The starting design was a nanobody (VHH) of 121 residues, modelled against a glycosyltransferase from Enterococcus, possibly just one domain of it.

Target sequence: MNILKSNTVTILLSTYNGEKYLVEQIESLIAQKDVEVNILVRDDGSTDATKKILSKYEKFGLIKWYTGKKLGPA

Starting design: EVQLVESGGGLVQAGGSLRLSCAASGRTSYITVMGWFRQAPGKERTFVARIEMRGGRTYYADSVKGRFTISRDNAKNTVYLQMNSLKPEDTAIYYCAALAFESGDTVDDYWGQGTQVTVSS

Co-folded model of the target and the binder:
């Protein structure tokens, strides 16, 4: 009988040209020990290494991601 | 700079068991996750199982859940894949893989050479 109840949290992230910070952000979320974390990332049309980083995490099933519209205040 | 070496593949009859090993060396303290992928003849490489280095949380492809178990031995930097109730459709080259970060802004994937598993009917 499995009596453990896991807390599952879905984290929604938006990123744009986030290559300098994205790895640290994802790694901190994955490191949570008491919570099962599902990560969904919207890339807002990055032109740096952001999508390459996301693809590596996706290959290992650690995140899901997609490219959306670029939504800037301007 | 992570090197991965698989072992334990071979020929086994359907219903049998095998245990694969993957020894990691190099900068192993940076590894976030290790896992197994497989590639059947003429097919794309697909996910089998993974284990997170912090906390030991495991995940499995639906096709192997309940039959395969991934585990680790931190003292030896080794992960294992115990494969029970093997079926001919499990026949594939099995690859150990790791995802590691070296700094806050880089992440790289590393792959072993693969070990053949053949399940005869």
């Amino acid at each position: 009988m499995n009596i453990l109840k896991s807390n599952t949290v879905t984290i929604l992230l938006s990123t744009y040209n986030g290559e300098k910070y994205l790895v640290e952000q994802i790694e901190s979320l994955i490191a949570q020990k008491d919570v099962e974390v599902n990560i969904l990332v919207r890339d807002d049309g990055s032109t740096d290494a952001t999508k390459k980083i996301l693809s590596k995490y996706e290959k290992f099933g650690l995140i899901k991601w997609y490219t959306g519209k670029k939504l800037g205040p301007a | 700079e992570v090197q991965l070496v698989e072992s334990g593949g071979g020929l086994v009859q359907a219903g049998g068991s095998l245990r694969l090993s993957c020894a990691a060396s190099g900068r192993t303290s940076y590894i976030t996750v290790m896992g197994w992928f497989r590639q059947a003849p003429g097919k794309e490489r697909t996910f089998v199982a993974r284990i997170e280095m912090r906390g030991g949380r495991t995940y499995y492809a639906d096709s192997v859940k309940g039959r395969f178990t991934i585990s680790r031995d931190n003292a030896k930097n080794t992960v294992y894949l115990q494969m029970n109730s093997l079926k001919p459709e499990d026949t594939a080259i099995y690859y150990c893989a790791a995802l590691a970060f070296e700094s806050g802004d880089t992440v790289d994937d590393y792959w072993g050479q693969g070990t053949q598993v053949t399940v005869s009917s």

Numbering runs sequentially along each chain, without an antibody scheme. All structures and binding effects here are computed estimates, which only experiments could confirm.

The nanobody sat against a largely helical surface. Its V33, F37, A97 and L99 gathered around target F60. CDR3 reached across target K20, V23, E27 and Y57, while its D108 and D109 formed salt bridges with target K56 and K59. In CDR1, T32 hydrogen-bonded to target E27, and in CDR2, R50 and R57 bonded to the target's backbone. Each trial was compared with the reference, the best design so far, which at first was this one.

## Trial 1: D105S

Binder D105, in CDR3, lay against target K20. With serine there, predicted affinity was essentially unchanged, and the reference stayed. S105 only grazed target V23, while binder G104 gained a backbone hydrogen bond to target E24. The aspartate's charge appeared dispensable despite the nearby lysine.

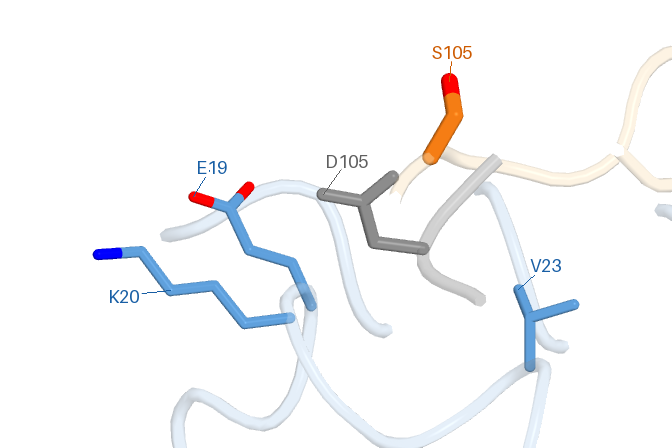
D105S near target E19, K20 and V23, with the old side chain gray, the new one orange and target residues blue. Each close-up shows one of several predicted models, with close polar atoms joined by dashes; a bond that most other predictions lack is treated as absent in the text.

## Trial 2: V107P

Binder V107, in CDR3, contacted target V23, K56 and Y57, and its backbone hydrogen-bonded to K56. The proline variant scored below the reference. P107 kept that bond and reached target I53, but lost its packing against K56. Proline restricts the backbone, which may have made the loop fit less well.

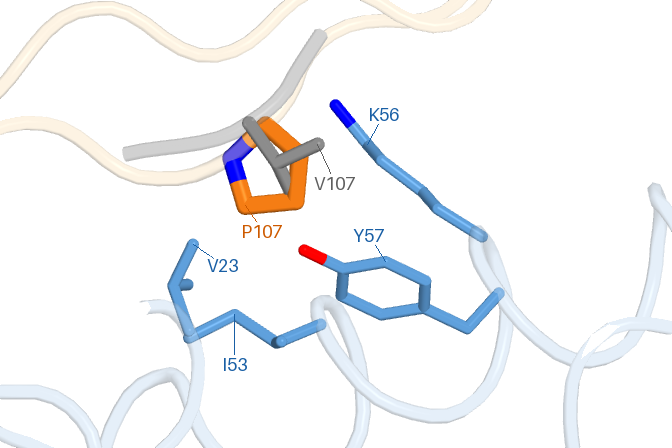
V107P beside target V23, I53, K56 and Y57.

## Trial 3: V33M

In CDR1, binder V33 touched target F60 and L62. The predicted effect of methionine was negative. M33 kept only L62, and nearby, binder T32 lost its packing on target E27 and binder R50 its bond to target G61. The longer side chain probably crowded its neighbours.

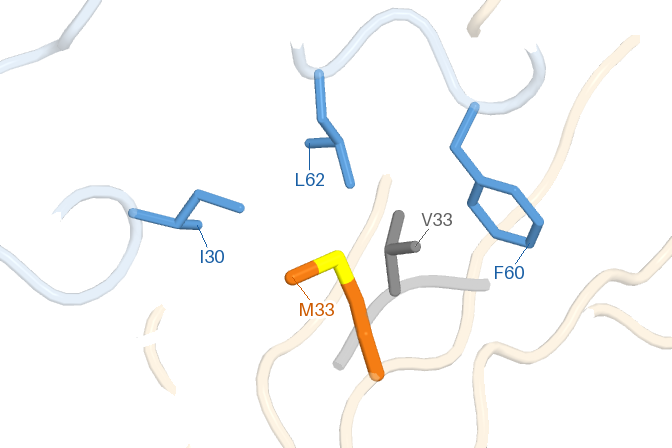
V33M with target I30, F60 and L62.

## Trial 4: L99M and G104L

Both mutations were in CDR3, where L99 rested on target Y57 and F60, and G104 brushed target E24. Predicted affinity decreased, and the variant could not be placed reliably on the target. Losing leucine's branched shape or glycine's flexibility could have been responsible; the pair did not distinguish them.

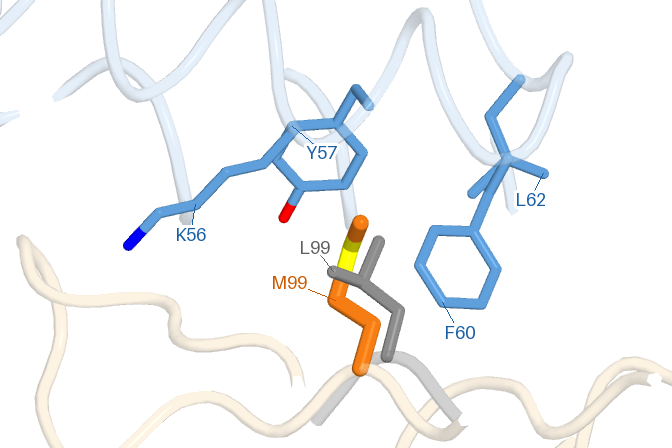
L99M among target K56, Y57, F60 and L62.

## Trial 5: V33W and D108W

Tryptophan replaced both binder V33, which met target F60 and L62, and binder D108, the salt-bridge partner of target K56. The variant scored far below the reference and had no dependable binding pose. Crowding at position 33 would agree with V33M, but the removal of D108's charge could also have mattered.

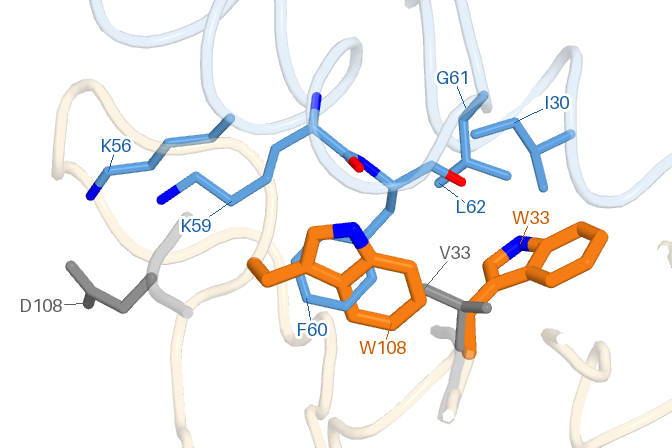
V33W and D108W overlaid on the reference pose, with target I30, K56, K59, F60, G61 and L62.

## Trial 6: Y59R and L99K

Binder Y59, in CDR2, made only glancing contact with target E36, whereas binder L99 lay on target Y57 and F60. Together the mutations had a strongly negative predicted effect, leaving the pose uncertain. Lysine would bring a positive charge to an aromatic patch near target K56, a plausible penalty, though Y59R was not tested separately.

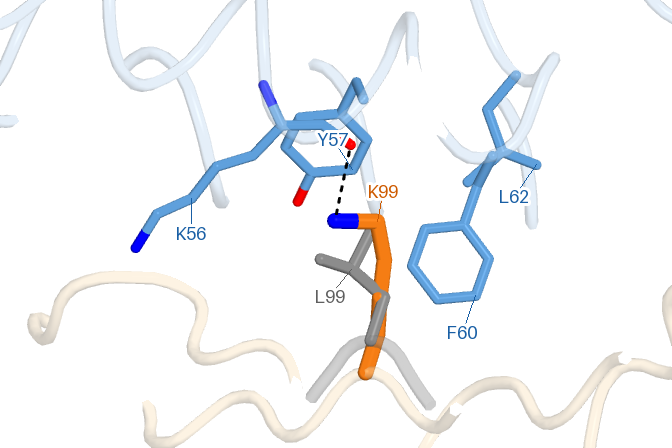
L99K near target K56, Y57, F60 and L62.

## Trial 7: R57K and D105S

Binder R57 hydrogen-bonded to the backbone of target V35 and leaned on target E36; binder D105 touched target K20. The variant scored level with the reference and was not kept. K57 barely reached V35 and E36, and S105 again skimmed target V23. Since D105S alone was neutral, the arginine's contacts seemed to add little at this stage.

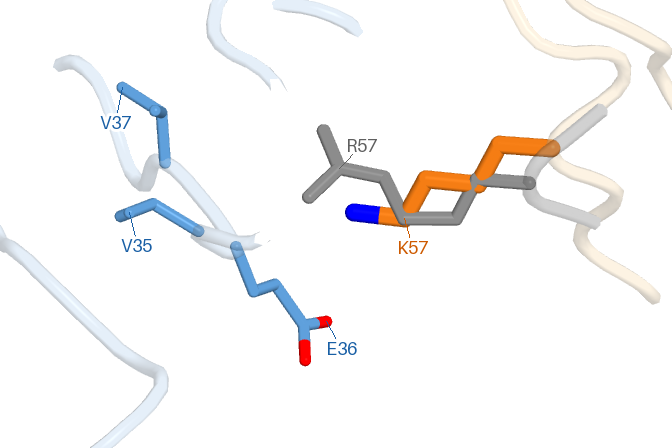
R57K beside target V35, E36 and V37.

## Trial 8: V33A

Alanine replaced binder V33, which contacted target F60 and L62. Predicted affinity increased, and this variant became the reference.

A33 touched only L62, but binder F47 now met target F60, binder Y59 met target G61, and binder D109 added a salt bridge to target K56. Binder V107 lost its backbone bond to K56. A smaller residue probably let the surrounding surfaces settle together, consistent with the lower scores of variants carrying methionine or tryptophan here.

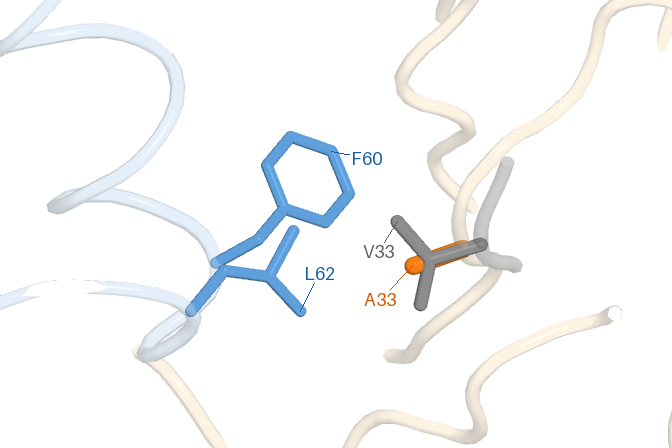
V33A with target F60 and L62.

## Trial 9: L99M

In the new reference, binder L99 fitted against target K56, Y57 and F60. Methionine, now tried alone, sharply decreased predicted affinity, and no trustworthy pose emerged. Both residues are hydrophobic, so the patch seemed to depend on leucine's compact, branched shape. L99M may therefore also have contributed to the loss in trial 4.

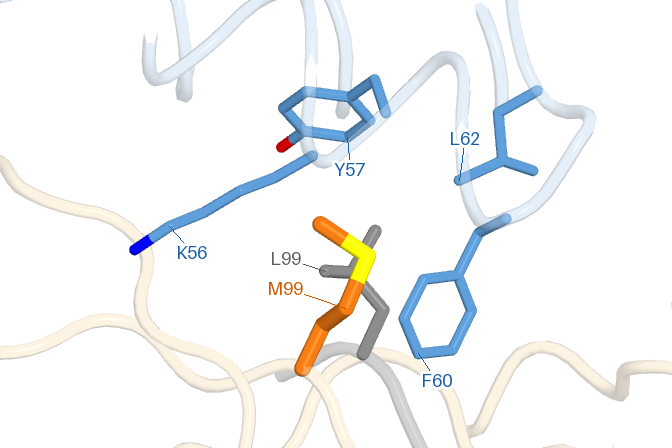
L99M against target K56, Y57, F60 and L62.

## Trial 10: A98T and V107A

Binder A98, in CDR3, was only just in contact with target F60, while binder V107 covered target V23, K56 and Y57. This pair scored far below the reference, without a well-defined pose. Alanine would leave part of that nonpolar surface uncovered, and threonine might disturb the base of the loop. Either could explain the drop.

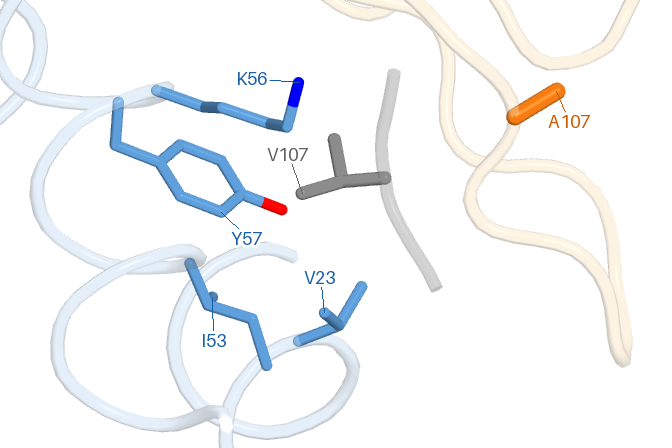
V107A superimposed on the reference pose, with target V23, I53, K56 and Y57.

## Trial 11: G55T and D105T

Binder G55, in CDR2, had no consistent target contact, and binder D105 lay against target K20. The predicted effect of the two threonines was positive, and both were carried forward in a new reference.

T55 reached target A31, and T105 kept the contact with K20. Binder R57 added a bond to the backbone of target K33, and binder Y59 hydrogen-bonded to and packed against target E36. Some contacts disappeared, including binder A33 with target L62 and binder F47 with target F60. Closer seating of CDR2 is a plausible explanation, but neither mutation can be credited alone.

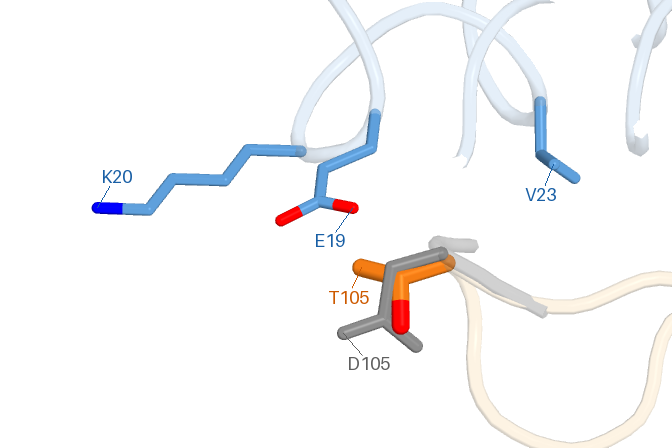
D105T near target E19, K20 and V23.

## Trial 12: T106Y and D108E

In CDR3, T106 grazed target V23 and D108 paired with target K56. Predicted affinity held steady, so the reference was retained. Y106 made no more than the same marginal contact, and E108 preserved the salt bridge. Position 108 apparently tolerated a longer side chain that kept the negative charge.

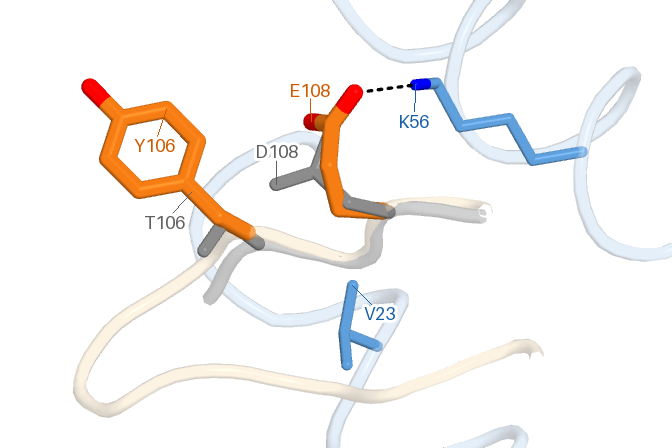
D108E and T106Y with target V23 and K56.

## Trial 13: G104R and V107P

Binder G104 lightly touched target V23 and E24, while binder V107 now contacted target V23, I53, K56 and Y57. The variant scored below the reference. R104 found no lasting partner, P107 retained only I53 and Y57, and binder D108 lost its salt bridge to K56. This echoed the earlier proline result, although the arginine may have contributed.

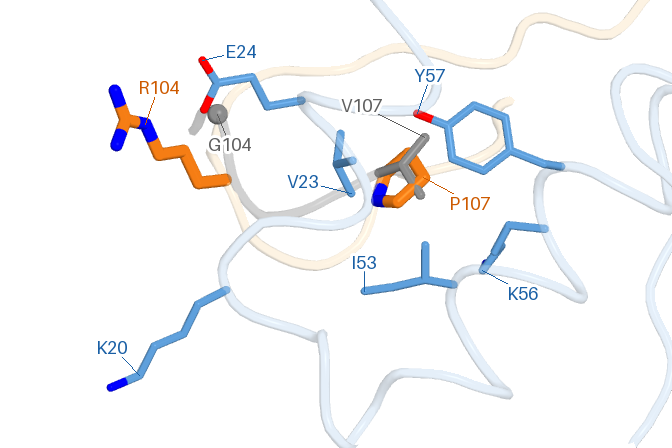
V107P and G104R with target K20, V23, E24, I53, K56 and Y57.

## Trial 14: M34V and E52L

Binder M34, in CDR1, had no regular contact with the target, and binder E52, in CDR2, rested on target L62. The predicted effect was neutral, and neither mutation was kept. V34 stayed out of the interface and L52 still met L62. Binder F37 gained contact with target K59, but binder R57 and Y59 lost their bonds to target V35 and E36, respectively, so gains and losses may have cancelled.

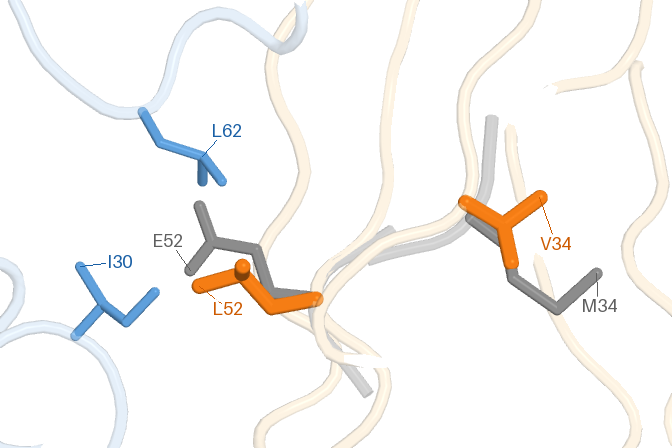
E52L and M34V near target I30 and L62.

## Trial 15: E52L

Here leucine alone replaced binder E52, next to target L62. The variant scored about the same as the reference, which remained in place. L52 kept the contact and binder F47 regained target F60, but binder T55 and Y59 lost target A31 and E36, respectively. Pairing two leucines looks attractive, yet any benefit may have been offset elsewhere in CDR2.

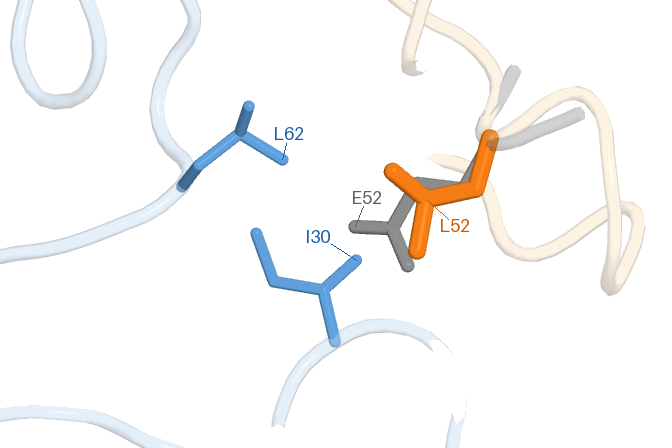
E52L beside target I30 and L62.

## Trial 16: T32M

Binder T32 hydrogen-bonded to target E27 and nestled against both E27 and I30. Methionine brought a large decrease in predicted affinity. M32 still touched E27, but the hydrogen bond and the I30 contact were gone, and binder R54 and V107 lost target A31 and I53, respectively. The site probably needed threonine's hydroxyl, its small size, or both.

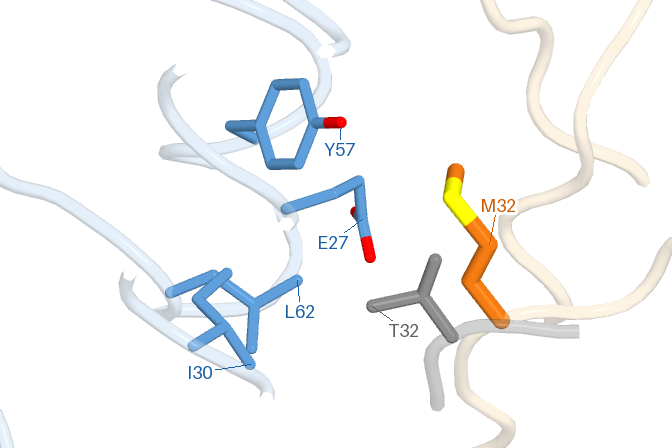
T32M with target E27, I30, Y57 and L62.

## Trial 17: A98F and D109Y

Binder A98 skimmed target F60, while binder D109 formed salt bridges with target K56 and K59 and also touched F60. The predicted effect was strongly negative. Y109 lay against the same residues without the salt bridges, and F98 gained no real contact. Lost charge pairing is a likely cause, though bulk at position 98 could share the blame.

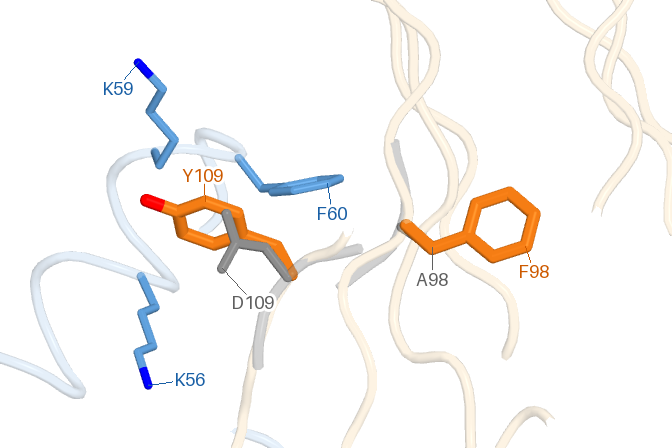
D109Y and A98F near target K56, K59 and F60.

## Trial 18: L99R and V107Y

Binder L99 contacted target K56, Y57 and F60, and binder V107 contacted target V23, I53, K56 and Y57. The variant scored far below the reference, and its position on the target was unresolved. A charge at 99 and a large ring at 107 could each have disrupted this closely fitted patch.

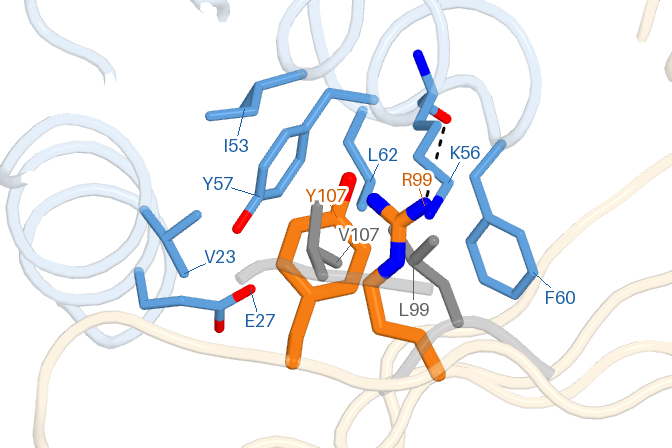
V107Y and L99R with target V23, E27, I53, K56, Y57, F60 and L62.

## The resulting design

The best design overall came from trial 11 and carried V33A, G55T and D105T. Its predicted affinity was far above that of the start, and its interface was modelled with confidence.

Final design: EVQLVESGGGLVQAGGSLRLSCAASGRTSYITAMGWFRQAPGKERTFVARIEMRTGRTYYADSVKGRFTISRDNAKNTVYLQMNSLKPEDTAIYYCAALAFESGTTVDDYWGQGTQVTVSS

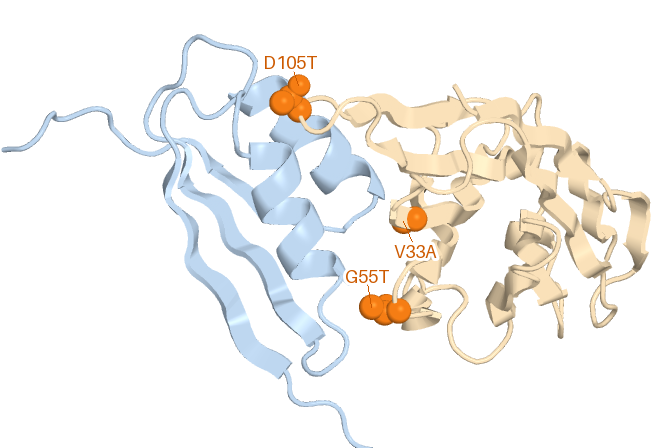
The final complex, with the target pale blue, the binder pale orange and the side chains that differ from the start as orange spheres.

## What this target wants from a binder

The predictions favor medium-sized, branched hydrophobic side chains on the patch formed by target V23, I53, K56, Y57 and F60. Binder L99 and V107 filled that role, and every variant that altered either scored lower, even with methionine alone at 99. Binder F37 and A97 added to the cover over F60.

Around this patch, the predictions favor acidic residues at binder 108 and 109, facing target K56 and K59, with either aspartate or glutamate serving at 108. They also favor a small hydrogen-bonding residue at binder 32, facing target E27, and alanine at 33. Threonines at 55 and 105 helped as a pair, while the changes tried at binder 34, 52, 57 and 106 made little net difference.

The changes to avoid, on these predictions, are longer side chains at binder 32 and 33 and proline at 107. Positive charge at 99, aromatics in place of the acidic pair, and larger residues at 98 or 104 also look unfavorable, though these were tested only alongside other mutations.